The target was phosphomannose isomerase from Raoultella terrigena.

Target sequence: MPKAKAGGRSARACTSASFIETRRHWFSAPVTHHTHGGVNVLNLVEGAEAVVDSPSGAFAPFNVRYAETFIIPAAVGEYRISPSGQGIGQQLATIKAWVRG

Starting nanobody, numbered sequentially along the chain: QVQLVESGGGLVQAGGSLRLSCAASGRDFSDYTMAWFRQAPGKEREFVAAVTWDGIAAYADSVKGRFTISRDNAKNTVFLQMNSLKPEDTAVYYCAAKDPRRTFKLRDSPPYWGQGTQVTVSS

Predicted structure:
């Protein structure tokens, strides 16, 4: 963890200190995600099909199938992933990668 | 005028290595996802690798563990280090850029392409 100065920001945030985090998320009903100002890269690793949409309308809904990788831009903010098609009734999972820091 | 210019291609023996570079100009691509695609003769263009502006990389299964994509945003340049090359890697390699404000699947065709650099891997 980079150190922060009193009343200031981290002295080491420059060209360097980024950690790529990954997390597996299981779901069988719609789930909300948030980009938190960073690009999110996701892969559907369990389940047949999901739909990705934007409650705020930042992008048009699109379907993803098993093993597909997709990218959500940093500016999107909130987005939702829901079982769809052959994925309805399954437990699905995504692996999400993003940069922490 | 937006340009993506690939370099570093050539003829190499199987098992060898090459490093491709892509210089971008005419636009700041520092917040774009940058990618490499390739096209062998008579084949459809296929995805090879991509890297987000903040450093997340993804690869086609056929190149995982052998190729590494990287970028230098200060120089507006993206690289593809290709190790353990096989004759099947023979193709024209294209640098590409994806709009940072749009969602996309990695295999989707990007709006910006370079002219390509030939890589030939002899057996």
């Amino acid at each position: 963890m980079p150190k922060a100065k009193a009343g200031g920001r981290s002295a080491r945030a420059c060209t360097s200190a980024s950690f790529i985090e990954t997390r597996r998320h299981w779901f069988s009903a719609p789930v909300t995600h948030h980009t938190h100002g960073g690009v999110n890269v996701l892969n559907l690793v369990e389940g047949a099909e999901a739909v990705v949409d934007s409650p705020s309308g930042a992008f048009a809904p699109f379907n993803v199938r098993y093993a597909e990788t997709f990218i959500i831009p940093a500016a999107v903010g909130e987005y939702r992933i829901s079982p769809s098609g052959q994925g309805i009734g399954q437990q699905l999972a995504t692996i999400k990668a993003w940069v922490r820091g | 005028q937006v340009q993506l210019v690939e370099s570093g291609g050539g003829l190499v023996q199987a098992g060898g290595s090459l490093r491709l570079s892509c210089a971008a100009s005419g636009r700041d691509f520092s917040d774009y996802t940058m990618a490499w695609f390739r096209q062998a003769p008579g084949k459809e263009r296929e995805f090879v690798a991509a890297v987000t502006w903040d450093g997340i990389a993804a690869y086609a299964d056929s190149v995982k563990g052998r190729f590494t994509i990287s970028r230098d945003n200060a120089k507006n340049t993206v690289f593809l280090q290709m190790n353990s090359l096989k004759p099947e890697d023979t193709a024209v390699y294209y640098c590409a850029a994806k709009d940072p404000r749009r969602t996309f699947k990695l295999r989707d065709s990007p709006p910006y392409w370079g002219q390509g650099t030939q890589v030939t891997v002899s057996s």

Every structure and binding outcome described here was computed, and nothing was measured.

The first design, G55A/F104H, sharply reduced predicted binding relative to its parent, the starting nanobody. In the binder's CDR3, Phe104 had rested against target Ile71 and shared a backbone hydrogen bond with it, while Gly55 in CDR2 only grazed target Ile20. Histidine can make the same backbone bond, so its polarity may have mattered, but the variant could not be placed reliably and its contacts were unknown.

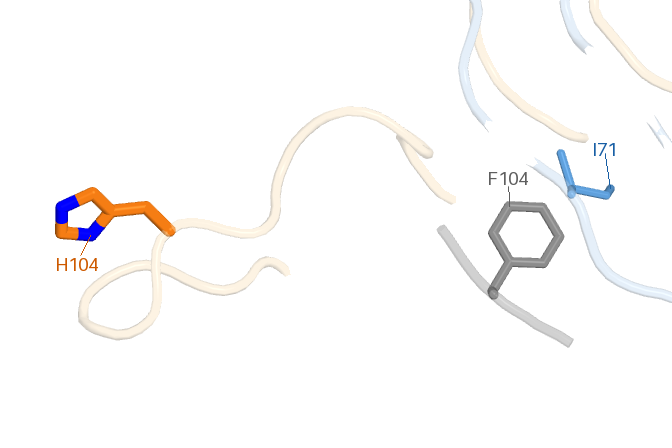
F104H overlaid on the parent's pose beside target Ile71, with the old side chain gray, the new one orange and the target blue. Here and below, any dashes link polar atoms that lie close in one sampled model; some don't hold up in repeat predictions, and the text doesn't count them.

F104L/K105T also greatly reduced predicted binding. The binder's Lys105 had lain along target Val64 and Glu68, forming a salt bridge to Glu68 and a hydrogen bond to the Asn63 backbone. No convincing complex emerged. Threonine was probably too short for those partners, although losing the neighboring aromatic ring could also have hurt.

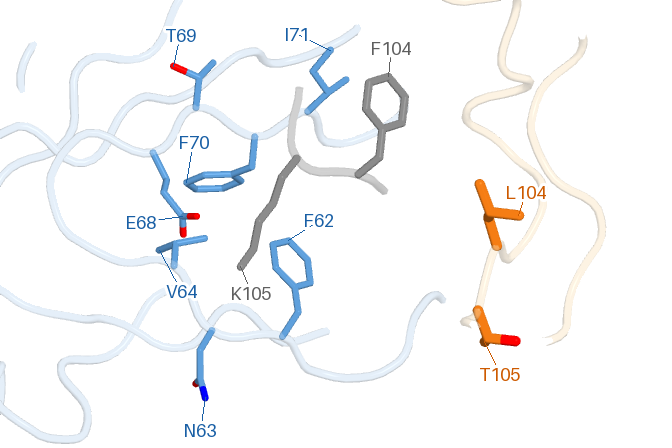
K105T and F104L on the parent's pose, with target Phe62 to Val64 and Glu68 to Ile71.

With D54S/R102N/K105F/L106A, predicted binding fell steeply. Binder Leu106 had contacted target Thr69 and Ile71, with a backbone hydrogen bond to Thr69, while binder Asp54 met target Val99 and binder Arg102 brushed target Pro73. The new arrangement was uncertain, but alanine would remove most of the leucine's nonpolar surface, and a phenylalanine side chain cannot hydrogen bond as lysine does.

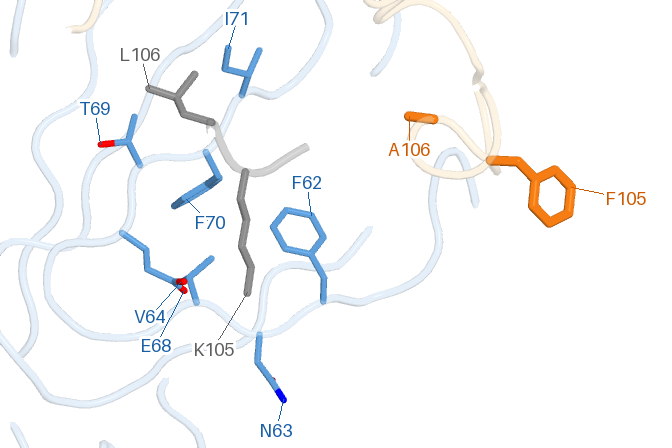
K105F and L106A on the parent's pose, near target Asn63, Glu68, Thr69 and Ile71.

T33K/R101I markedly reduced predicted binding and left no dependable pose. The binder's Thr33, in CDR1, and Arg101, in CDR3, had only skimmed target Ile71 and Pro73, respectively. Such light contacts did not explain the loss, though a long, charged lysine may be awkward beside an isoleucine.

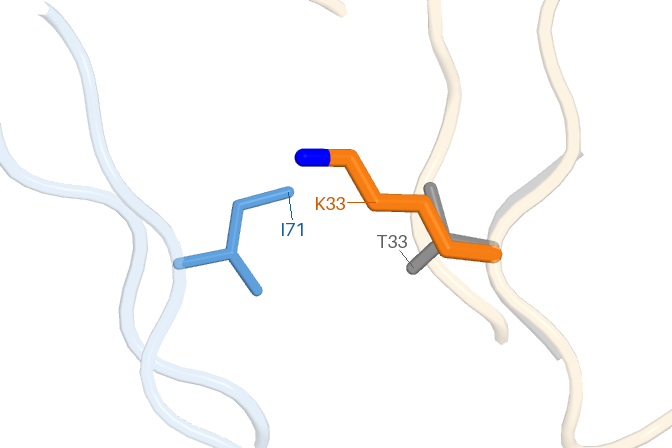
T33K superimposed on the parent's pose next to target Ile71.

Predicted binding was likewise much reduced by T33K/R102H, which could not be positioned with confidence. Binder Arg102 had made only glancing contact with target Pro73. The recurring lysine was a suspect, but both designs carrying it also removed a CDR3 arginine.

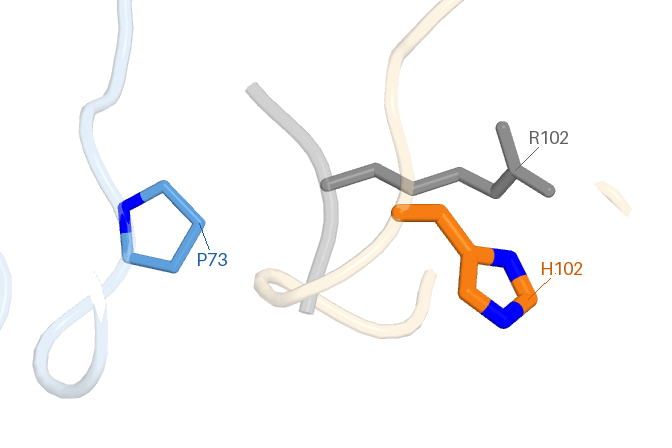
R102H on the parent's pose beside target Pro73.

T103F/K105Y brought a large reduction in predicted binding. Binder Thr103 had nestled among target Phe59, Phe62, Ile72 and Pro73. Phenylalanine suits that nonpolar chemistry but may have been too big, and tyrosine would forfeit the salt bridge to target Glu68. No trustworthy pose was available to check either idea.

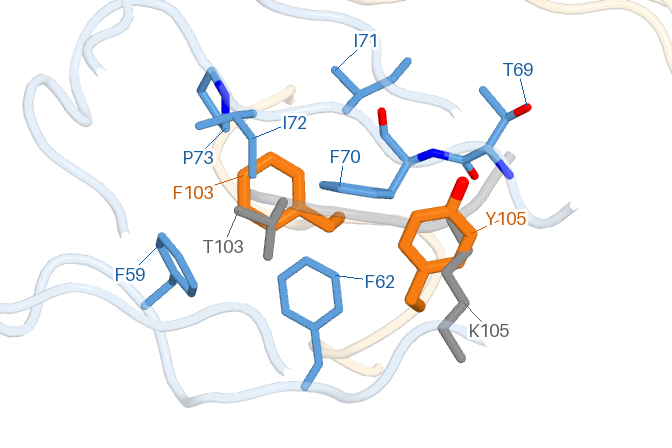
T103F and K105Y on the parent's pose, with target Phe59, Phe62 and Thr69 to Pro73.

For T33I/R102N/F104L/L106F, predicted binding was strongly reduced and the placement unresolved. The binder's Phe104 and Leu106 had both leaned on target Ile71 while their backbones paired with its strand. Swapping them preserved their combined hydrophobicity, which suggested that shape mattered, unless the other two substitutions were responsible.

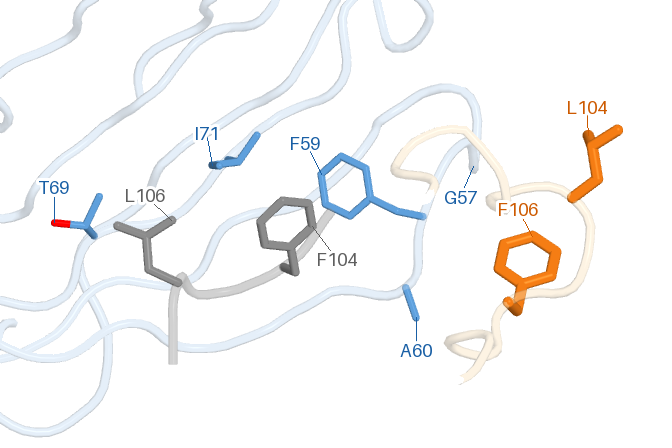
F104L and L106F overlaid on the parent's pose, near target Phe59, Thr69 and Ile71.

R102M/T103I/F104L/L106Y reduced predicted binding severely, leaving no clear interface. Isoleucine should suit the nonpolar target pocket around binder Thr103, if it fits. Any benefit may have been outweighed by losing the ring at binder position 104 and bringing a bulky tyrosine toward target Thr69 and Ile71.

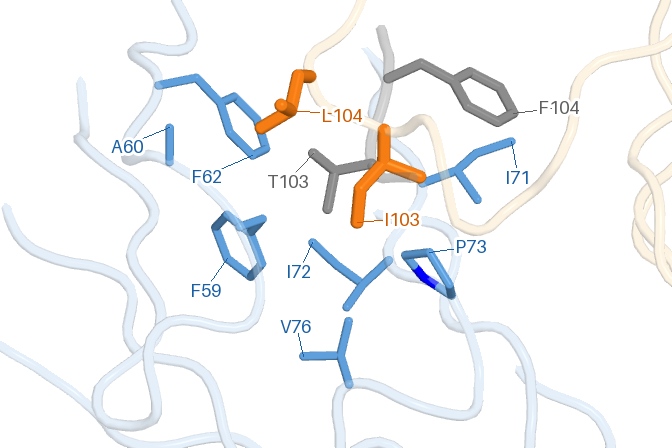
T103I and F104L on the parent's pose, among target Phe59, Phe62, Ile71, Ile72 and Pro73.

F104M/L106V left predicted binding far below the parent's. Both side chains stayed hydrophobic, yet the nanobody found no reliable seat. A flexible methionine and a shorter valine perhaps covered target Ile71 less well than the original pair.

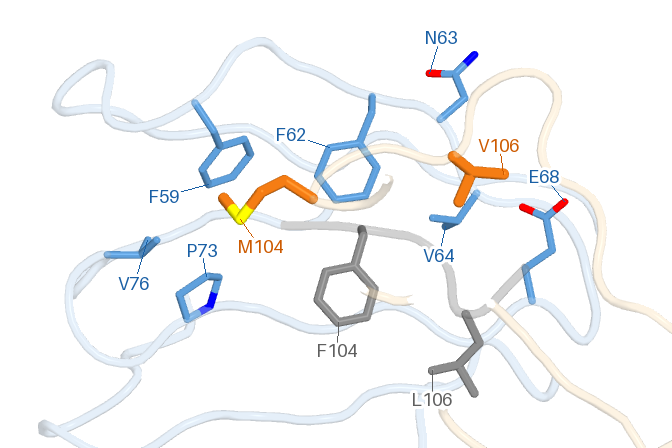
F104M and L106V, shown with target Phe59, Phe62, Val64, Glu68 and Pro73.

R101H/T103S/F104D/L106I greatly reduced predicted binding. New contacts could not be assigned, but serine would take a methyl group out of the target's Phe59 and Phe62 pocket. Aspartate would put a charge against target Ile71, where shedding its water would probably be costly.

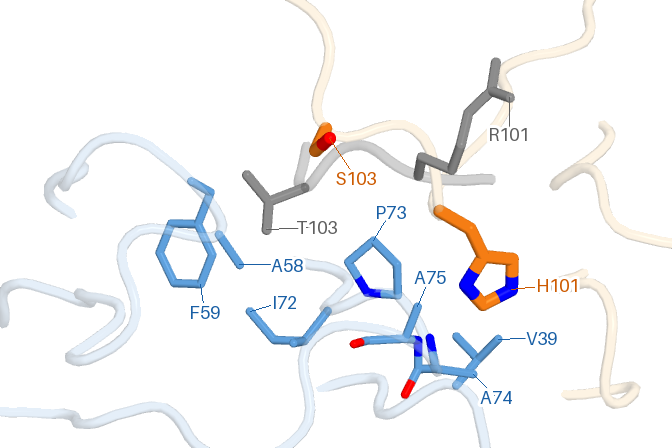
T103S and R101H on the parent's pose, near target Phe59, Ile72 and Pro73.

After T52Y/K105F, predicted binding dropped sharply and the pose became uncertain. Binder Thr52, in CDR2, had touched target Val39, where tyrosine may have lacked room. As in earlier designs, an aromatic residue at binder position 105 accompanied a loss, possibly because it could not replace lysine's polar contacts.

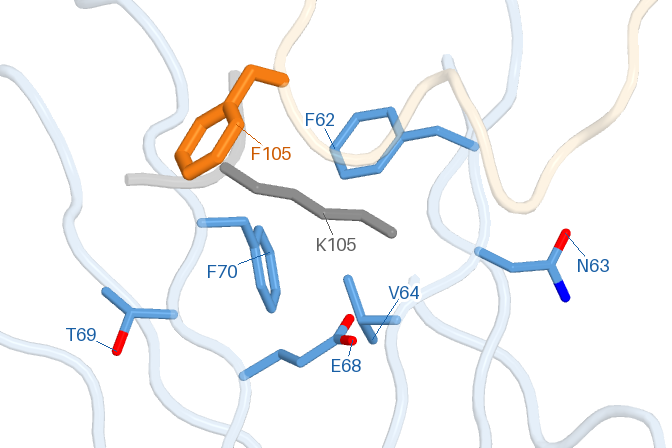
K105F with target Phe62 to Val64 and Glu68 to Phe70.

G55R/I56G/P100H/F104L heavily reduced predicted binding. Ile56 had been the binder's main CDR2 contact, sitting against target Ile20, Val41, Ala97, Trp98 and Val99, whereas binder Gly55 and Pro100 were peripheral. Glycine would leave that hydrophobic patch bare, a plausible cause, though the accompanying substitutions and unsettled pose left it unproven.

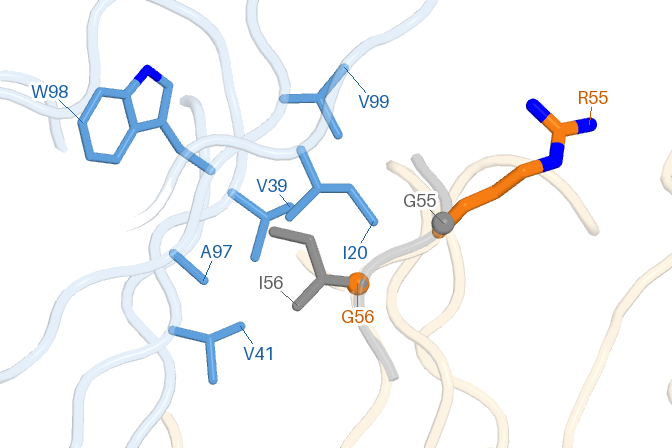
I56G and G55R on the parent's pose, with target Ile20, Val41 and Ala97 to Val99.

T103V/F104Y improved predicted binding, and this design became the parent. Binder Val103 kept threonine's contacts with target Phe59, Phe62, Ile72 and Pro73, and binder Tyr104 retained both the packing and the backbone bond with target Ile71. Since the partners were the same, the contacts alone did not explain the gain. Valine has nearly threonine's shape, with a methyl replacing the hydroxyl, so it probably matched the nonpolar pocket better without crowding it. The tyrosine, which preserved an aromatic ring, may also have contributed.

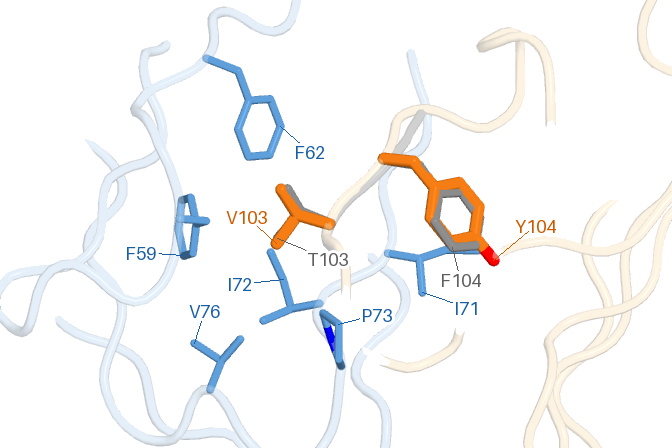
T103V and F104Y among target Phe59, Phe62, Ile71, Ile72 and Pro73.

Against this parent, T33D/G55R/Y104F/L106I reduced predicted binding drastically, with no credible pose. Phenylalanine had already been accommodated against target Ile71, so suspicion fell on the other substitutions. These put charges near target Ile71 and Ile20 and altered the branching of the side chain facing target Thr69.

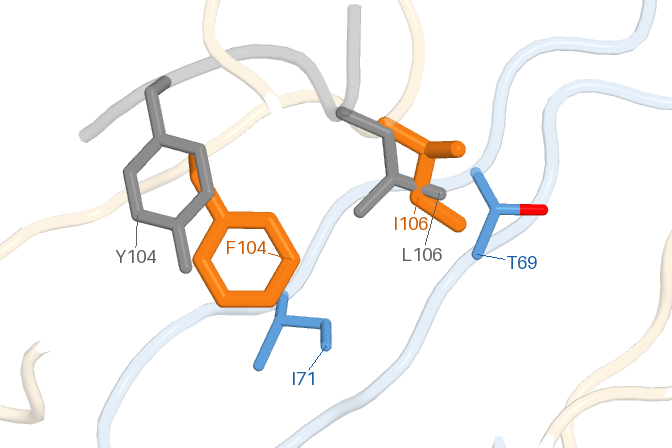
Y104F and L106I beside target Thr69 and Ile71.

Predicted binding improved with Y104F/K105R/R107S/P110A, and all four substitutions were carried forward. Binder Phe104 held target Ile71 as tyrosine had. Binder Arg105 kept lysine's contacts with target Phe62, Val64 and the Asn63 backbone, but lost the Glu68 salt bridge. Binder Ser107 lightly touched that glutamate, whereas the arginine it replaced had no steady partner, and position 110 had none before or after. The binder's Thr52, Trp53 and Asp54 also let go of target Val39. These contacts offered no clear reason for the gain, which might have come from a change in how CDR3 sat.

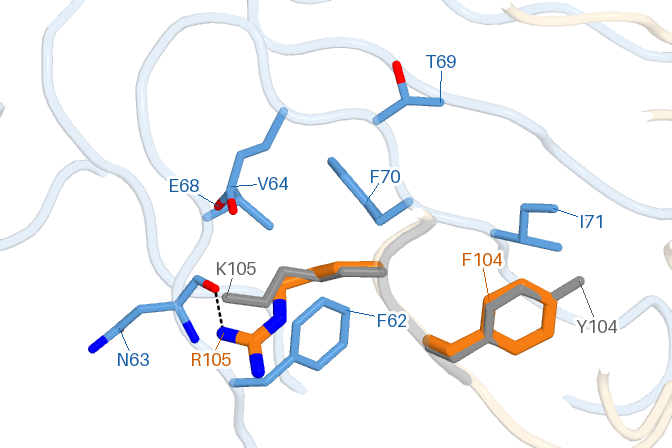
K105R and Y104F with target Phe62 to Val64 and Glu68 to Ile71.

K98L/R102K, made on that new parent, strongly reduced predicted binding and left the complex ill defined. Binder Lys98 had no persistent target contact, and binder Arg102 merely brushed target Ile71 and Pro73. The interface therefore explained little, though Lys98, at the base of CDR3, may have supported the loop's shape.

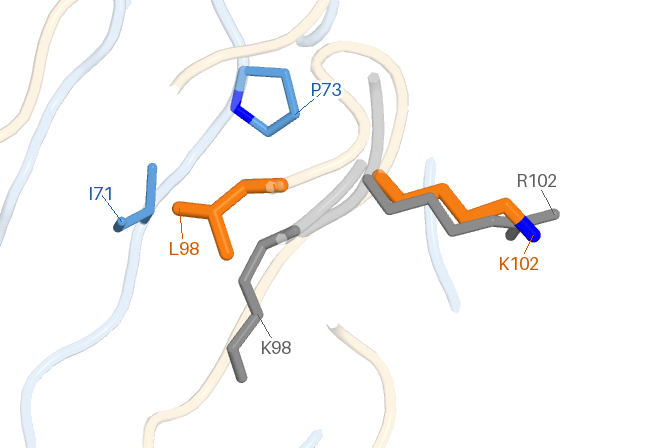
R102K and K98L, shown with target Ile71 and Pro73.

G55A/R101K/F104I/S107Y reduced predicted binding by a wide margin, and its contacts could not be established. Isoleucine removed the aromatic ring lying on target Ile71, while alanine and tyrosine added bulk near target Ile20 and Glu68, respectively. Any of these might have disturbed the fit.

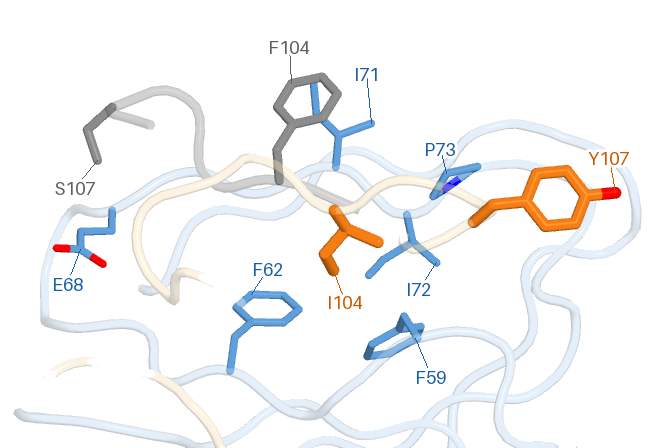
F104I and S107Y with target Phe59, Phe62, Glu68 and Ile71 to Pro73.

The best design overall was the starting nanobody with T103V/K105R/R107S/P110A. Its predicted binding was greatly improved over the start, and its interface was modelled with moderate confidence.

Final sequence: QVQLVESGGGLVQAGGSLRLSCAASGRDFSDYTMAWFRQAPGKEREFVAAVTWDGIAAYADSVKGRFTISRDNAKNTVFLQMNSLKPEDTAVYYCAAKDPRRVFRLSDSAPYWGQGTQVTVSS

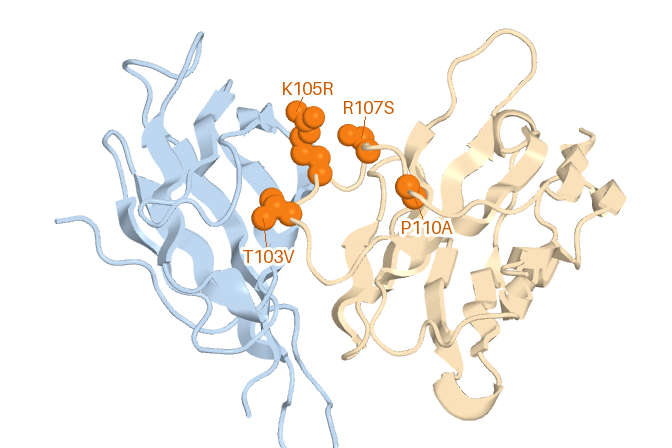
The final complex, with the target pale blue, the binder pale orange and side chains that differ from the start as orange spheres.

For this target, the predictions favored a CDR3 whose positions 104 and 106 paired by backbone hydrogen bonds with target Ile71 and Thr69. Along that binder segment, they favored a compact, nonpolar valine at 103 for the target's Phe59, Phe62, Ile72 and Pro73 pocket, phenylalanine or tyrosine at 104, and leucine at 106. Binder position 105 did best with a long, basic side chain lying along target Val64 and reaching the Asn63 backbone, and the salt bridge appeared dispensable. Outside CDR3, binder Ile56 covered the hydrophobic patch around target Trp98, with binder Asp54 against target Val99 and binder Thr33 against target Ile71.

Every design changed several residues at once, so the cautions about individual positions remained tentative. The predictions disfavored binders with a nonaromatic residue or histidine at 104, a short or aromatic one at 105, or any tested replacement of Leu106 or Ile56. They also disfavored designs that added charge at 33, enlarged Gly55 or replaced Arg101 or Arg102, however lightly those binder residues had touched the target.